# Designing a nanobody against citrate lyase acyl carrier protein

The target is citrate lyase acyl carrier protein from Bacillota, possibly one domain of it: MNRPIKTGSAGTLESNDCLVTIEVNSDDSVIIHLESVVKARFGKQIELTIKETCEQLNLVGAIVSVNDKGALDFTIKARVETAVKRSL

The starting binder is a 126-residue nanobody, numbered sequentially rather than by an antibody scheme: QVQLQESGGGLVQAGGSLRLSCAASGGTDDIGTLAWFRQAPGKAREFAAGILTLDGSTDYEDSVKGRFTISRDNAKNTMYLQMNSLKPEDTAVYYCAAVDFLLVVRMNRKSNFDYWGKGTQVTVSS

Computed backbone of the complex, before any changes:
């Protein structure tokens, strides 16, 4: 289980990128917040990528905020992974 | 604003079944997590079952696992709780709850939910 002890972030708000912020949550819940310029069409696909990445990382006790500016799925995965590592 | 309305409660004998419904209205496109909580007389409101709108992933409180099934009809914005093999200890007011974000680990914290129905009574007689 990977539990954040501090805020970690990765990425940018530039076109084709996303900004990921991982905050400590006081309970074991993992909360995912998504904002995305393509949310109406691709929001569910992006949320699945974030959810699956958090599961692969065995993340617990985190608030995961993603602000997406059109990133590819592998970019979103990489930013989530890096932000989580930086939060540990 | 999201509004939640429970229905389907009632009196049933032990071993019986009931199906609860929760109709959601008013800006429901952003709901990420739906749940049923229950409150027995003299006890705190406690988690029973939850479901993600994203992919239908579920979570259950241990005492209802295998007996209760949570499900959702996307077309009707309605969540269901099928309750089988009911026991007297299942007697409670059952509340529908919702929140706009995804709870991908541990859906069982009532403080994470912003929208609540008024509740429906389930009474299981021996």
């Amino acid at each position: 289980m990977n539990r954040p002890i501090k805020t970690g972030s990765a990425g940018t708000l530039e076109s084709n990128d996303c900004l990921v912020t991982i905050e400590v949550n006081s309970d074991d819940s993992v909360i995912i917040h998504l904002e995305s310029v393509v949310k109406a069409r691709f929001g569910k696909q992006i949320e699945l990528t974030i959810k699956e990445t958090c599961e692969q990382l065995n993340l617990v006790g985190a608030i995961v905020s993603v602000n997406d500016k059109g990133a590819l799925d592998f970019t979103i995965k990489a930013r989530v992974e890096t932000a989580v590592k930086r939060s540990l | 604003q999201v509004q939640l309305q429970e229905s389907g409660g009632g009196l049933v004998q032990a071993g019986g079944s009931l199906r609860l419904s929760c109709a959601a209205s008013g800006g429901t496109d952003d709901i990420g997590t739906l749940a049923w909580f229950r409150q027995a007389p003299g006890k705190a409101r406690e988690f029973a079952a939850g479901i993600l709108t994203l992919d239908g992933s579920t979570d259950y409180e241990d005492s209802v696992k295998g007996r209760f099934t949570i499900s959702r009809d996307n077309a009707k914005n309605t969540m269901y709780l099928q309750m089988n093999s009911l026991k007297p200890e299942d007697t409670a007011v059952y509340y529908c709850a919702a929140v706009d974000f995804l709870l991908v680990v541990r859906m069982n914290r009532k403080s994470n939910f912003d929208y609540w129905g008024k509740g429906t009574q389930v009474t299981v007689s021996s």

The target's site has three parts: a strand (V30, I31, I32, H33), a loop (N25, D27, S29) and a helical surface (K39, K44, E47, L48, K51, E55). The binder's CDR3 runs along the strand, where L102 and V104 form backbone hydrogen bonds with target I32 and V30. From CDR2, binder L52, L54 and D55 meet the helical surface. Every structure and binding outcome here is computed, and none is measured.

## 1. G32K and F101A

Is predicted binding diminished in the G32K, F101A variant? No, it is enhanced, and this becomes the best design so far.

In CDR1, binder G32 has no stable contact, whereas lysine reaches target E47 and forms a salt bridge. In CDR3, F101 lies against target I31 and H33, which alanine only grazes. Binder V105 also trades its backbone bond to target V30 for contact with V60. The new charge pair and the reduced bulk could each help, but their effects are not separated here.

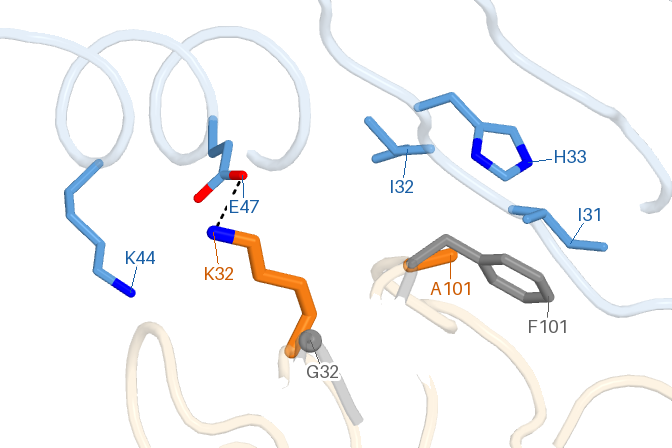
G32K and F101A near target I31, H33 and E47, with old side chains gray, new ones orange and target residues blue. Here and below, any dashes link polar atoms that lie close in one sampled model; the description keeps to bonds found in a majority of the models.

## 2. L52N and L103M

Does the L52N, L103M variant show enhanced affinity over the best design so far? No, its predicted affinity is greatly diminished, and both mutations are dropped.

Binder L52 in CDR2 rests against target K51, and L103 in CDR3 against target I31. Polar asparagine and flexible methionine only brush those partners. Leucine probably fits these nonpolar surfaces, including the lysine's hydrocarbon stem, more snugly, though either mutation could cause the loss.

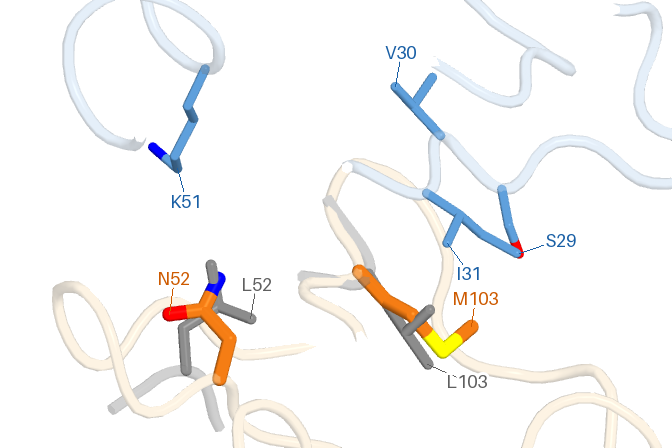
L52N and L103M beside target S29, V30, I31 and K51.

## 3. S57T, L102I and V105G

Is the S57T, L102I, V105G variant worse at binding than the best design so far? No, it is predicted to be better, and all three mutations carry forward.

CDR2 position 57 skims target K51 as either residue. Isoleucine at 102 retains the backbone bond to target I32 and the packing against I32 and E47. Glycine at 105 gives up contact with target V30 and V60, while binder V104 leaves K51 and R106 loses its hydrogen bond to target S29. These contacts do not explain the gain, although isoleucine's branched side chain generally suits a strand.

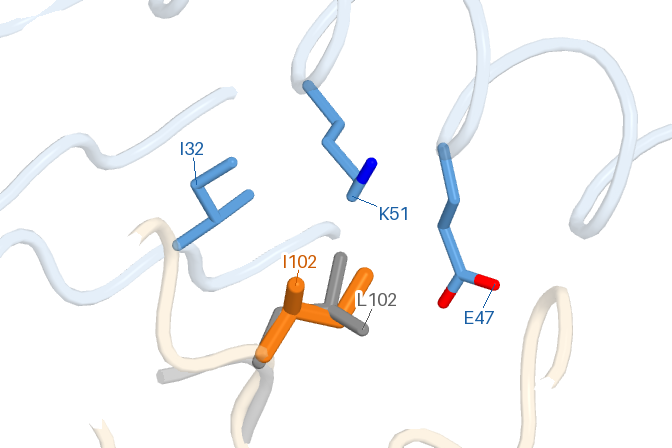
L102I beside target I32, E47 and K51.

## 4. R109H

What happens to binding when the binder carries R109H? Predicted binding stays about level, so arginine remains.

This CDR3 arginine forms a salt bridge with D27 in the target's loop. Histidine, shorter and mostly uncharged, still lies against D27 without the bridge. That suggests this charge pair is dispensable.

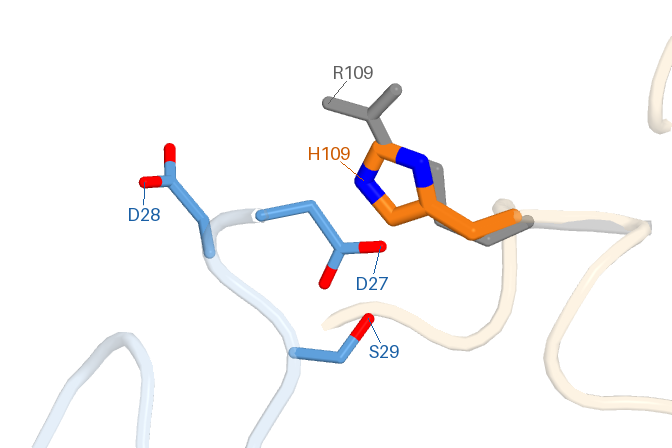
R109H near target D27, D28 and S29.

## 5. A101I and R109K

Would A101I with R109K be a step backward? Yes, modelled binding worsens, and neither is kept.

Isoleucine presses on target I31, which binder A101 only grazes. Lysine touches target D27 but makes no salt bridge, despite its charge, and binder T57 gains a hydrogen bond to target K51. Since R109H loses the same bridge harmlessly, bulk at 101 is the likelier cause, though this design cannot establish that.

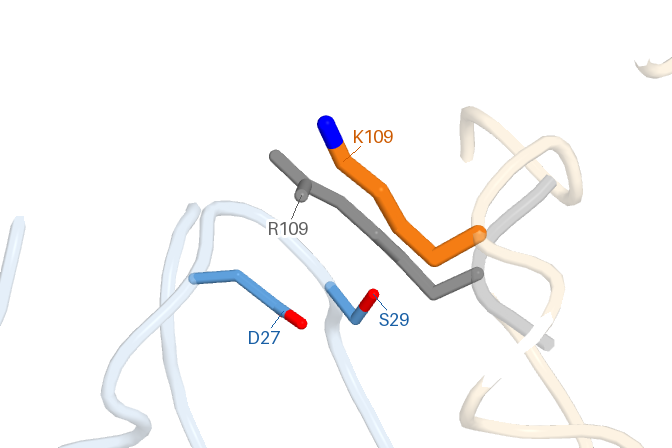
R109K near target D27 and S29.

## 6. L52F

Which direction does binding move with L52F? Sharply downward in the prediction, so leucine stays.

Phenylalanine keeps leucine's contact with target K51 and adds L48, and binder I102 now touches K51 too. However, binder D55 loses its salt bridge to that lysine. The ring plausibly crowds K51 away from its partner, a cost that extra packing does not repay.

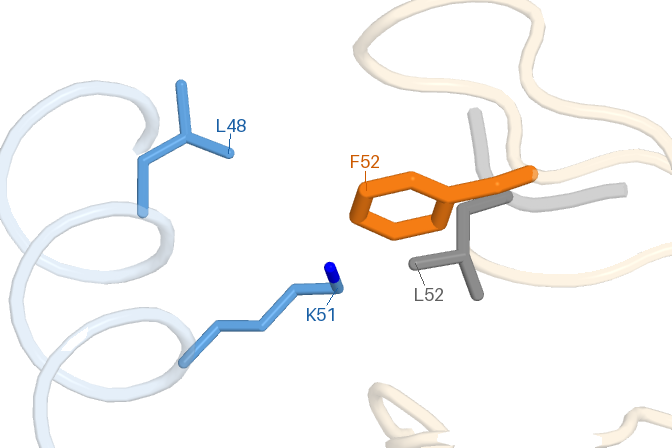
L52F beside target L48 and K51.

## 7. K32Y, D55L and I102Q

Is binding diminished in the K32Y, D55L, I102Q variant? Yes, predicted binding falls steeply, and all three are discarded.

The variant has no reliable modelled position on the target, so its contacts are unknown. It removes the charges that pair binder K32 with target E47 and binder D55 with target K51, and it puts a polar side chain where I102 meets the target's nonpolar I32. Any of these could contribute.

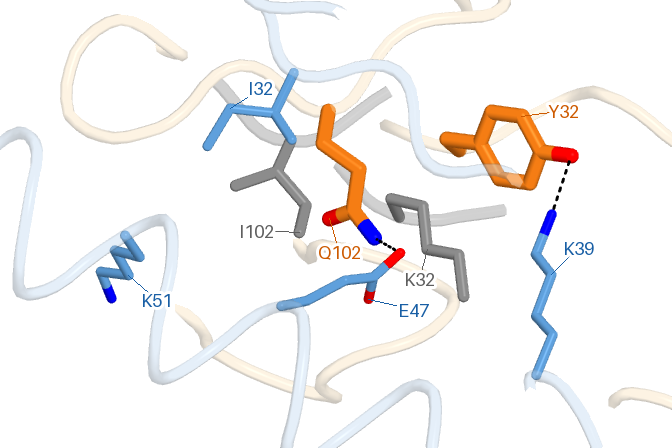
K32Y and I102Q with target I32, K39, E47 and K51.

## 8. L103P

Does the L103P variant show enhanced affinity? No, computed affinity is much diminished, and L103 is retained.

Binder L103 covers target I31 and sits between the two residues that bond to the strand's backbone. Proline makes only glancing contact. Binder A101 and N112 take up contact with I31, but CDR2 loses its salt bridge to target K51 and some packing on the helix. Proline's constrained backbone may distort CDR3 enough to shift the whole binder.

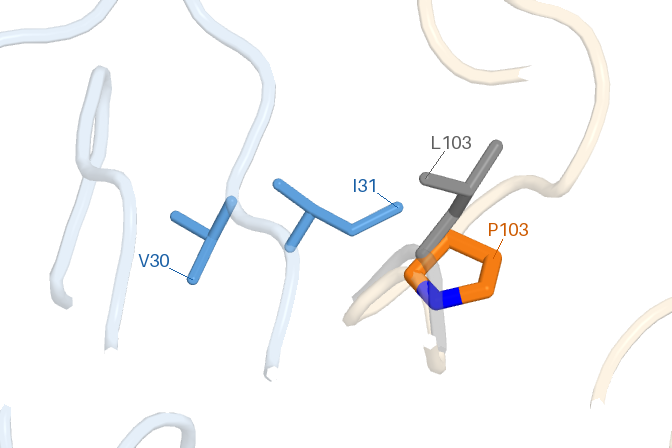
L103P beside target V30 and I31.

## 9. D30Q, L54H and I102W

Is the D30Q, L54H, I102W variant worse at binding? Yes, it is predicted to be far worse, and it is set aside.

Binder D30 in CDR1 only skims target K39, but L54 lies across target K44, E47 and L48, and I102 fits between strand and helix. The variant cannot be placed with confidence. Tryptophan may be too large or histidine too polar, but neither is tested alone.

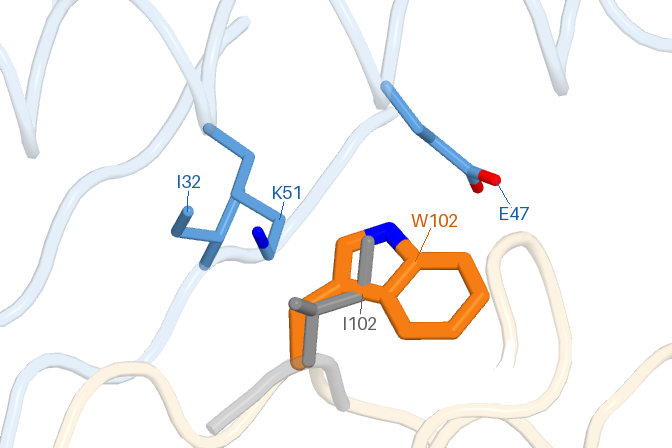
I102W with target I32, E47 and K51.

## 10. D55S, I102V and R109T

What happens when the binder carries D55S, I102V and R109T? Predicted binding deteriorates badly, so none carries forward.

Valine preserves the contacts at 102, while threonine scarcely reaches target D27. Serine replaces the salt bridge to target K51 with a hydrogen bond to E47. Binder K32 loses its own bridge to E47 and sits near the like charge of target K39. Disrupted charge pairing along the helical surface is a plausible cause.

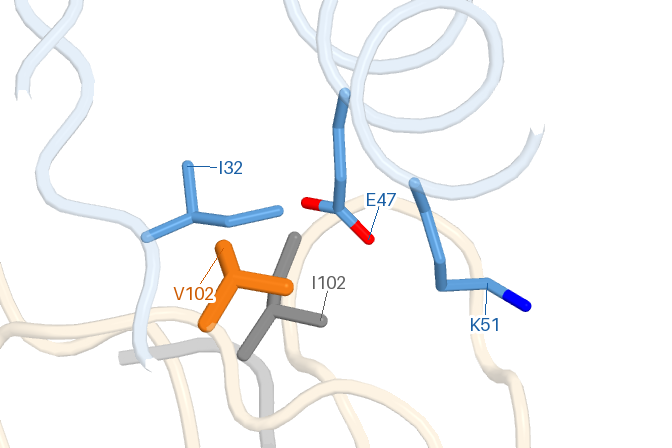
I102V beside target I32, E47 and K51.

## 11. L54I and L103I

Would L54I with L103I be a step backward? No, the prediction is more like standing still, and both leucines remain.

Binder I54 still lies against target E47 and L48, and meets K44 through a backbone hydrogen bond instead of packing. I103 still covers target I31, and binder D30 gains a salt bridge to target K39. Preserving size and nonpolar character appears sufficient here.

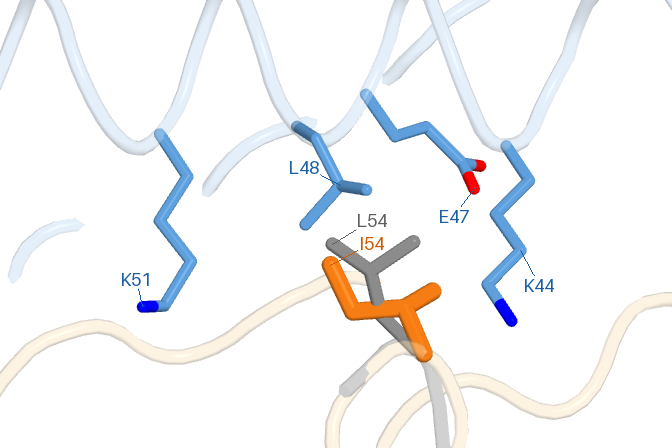
L54I beside target K44, E47, L48 and K51.

## 12. L52Y and L54H

Which direction does binding move with L52Y and L54H? Far downward in the model, and both are dropped.

The two CDR2 leucines lie against target K44, E47, L48 and K51. With polar rings in their place, no dependable binding arrangement emerges. Crowding at 52 would agree with L52F, although histidine may contribute too.

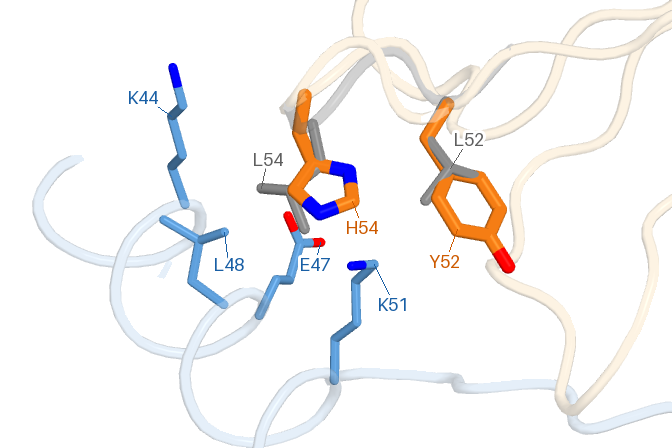
L52Y and L54H, laid onto the earlier design's pose, with target K44, E47, L48 and K51.

## 13. N112Y

Is binding diminished in the N112Y variant? No, it is predicted to be enhanced, making this the best design so far.

In CDR3, N112 hydrogen bonds to target S29. Tyrosine instead bonds to target D27 and lies across D27, S29 and I31. Binder R106 regains its bond to S29, and V104 shifts its packing from target V30 and I32 to K51. A broad ring with a polar tip seems well suited to this partly nonpolar, partly polar patch.

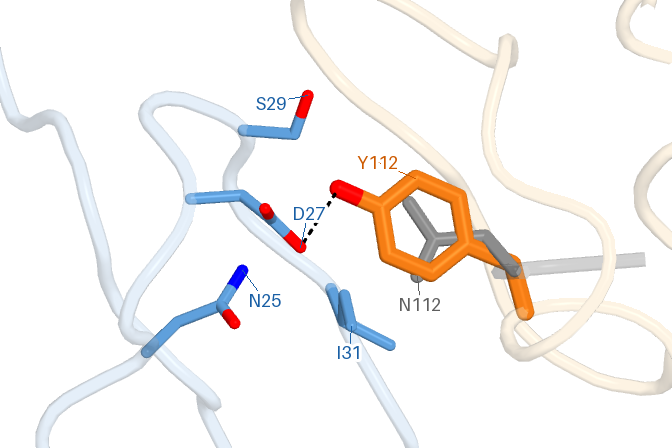
N112Y beside target N25, D27, S29 and I31.

## 14. T57G

Does the T57G variant show enhanced affinity? No, predicted affinity is comparable, and threonine stays.

Binder T57 only brushes target K51, and glycine has no lasting contact. This CDR2 side chain apparently contributes little.

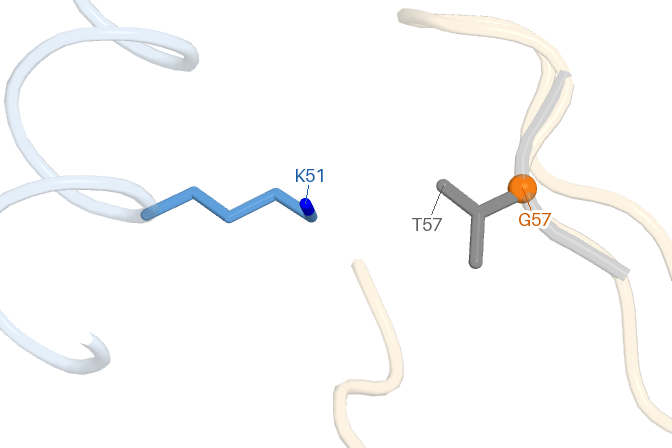
T57G near target K51.

## 15. D30P and R109E

Is the D30P, R109E variant worse at binding? Yes, far worse by prediction, so both are discarded.

Glutamate turns the salt bridge with target D27 into a meeting of negative charges. Proline loses binder D30's faint contact with target K39, and nearby K32 stops packing against target E47. Repulsion could cost more than simply losing the bridge, but proline may also reshape CDR1.

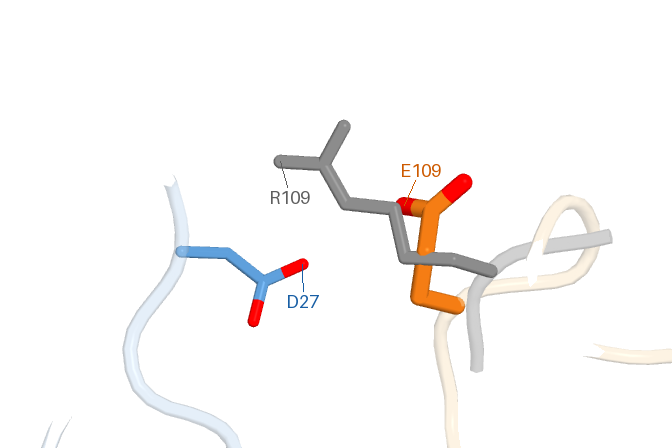
R109E near target D27.

## 16. A101V

What happens when the binder carries A101V? Modelled binding deteriorates, and alanine is kept.

Binder A101 now rests against target H33, and valine adds contact with I31. The contacts show no obvious penalty, but the result agrees with the designs carrying phenylalanine or isoleucine here. A small residue may let CDR3 settle more comfortably against the strand.

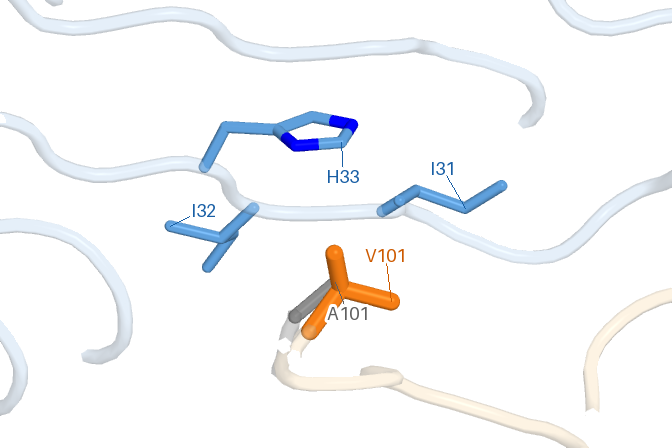
A101V beside target I31, I32 and H33.

## What this target wants from a binder

The best design overall comes from design 13, carries G32K, S57T, F101A, L102I, V105G and N112Y, and has this sequence: QVQLQESGGGLVQAGGSLRLSCAASGGTDDIKTLAWFRQAPGKAREFAAGILTLDGTTDYEDSVKGRFTISRDNAKNTMYLQMNSLKPEDTAVYYCAAVDAILVGRMNRKSYFDYWGKGTQVTVSS

Its modelled interface is confident, and it is predicted to bind far better than the starting nanobody.

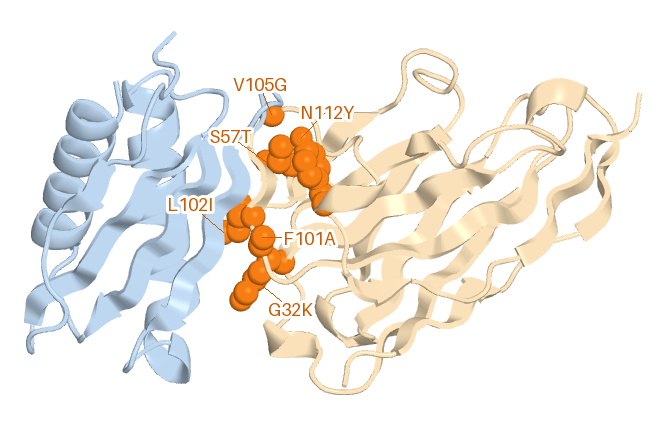
The whole final complex, with the target pale blue, the binder pale orange and side chains that differ from the start as orange spheres.

Along the strand, the predictions favor backbone pairing of binder I102 and V104 with target I32 and V30. They prefer a small residue at binder position 101 and medium-sized nonpolar side chains at 102 and 103. Proline at 103 is best avoided.

On the helical surface, they favor leucine at binder position 52, leucine or isoleucine at 54, and two charge pairs: binder K32 with target E47, and binder D55 with target K51. Every design with a ring at 52 or a broken D55 salt bridge scores poorly, while position 57 appears tolerant.

At the target's loop, the predictions favor tyrosine at binder position 112, reaching D27, S29 and I31. Position 109 accepts arginine or histidine, but a negative charge facing target D27 is probably best avoided.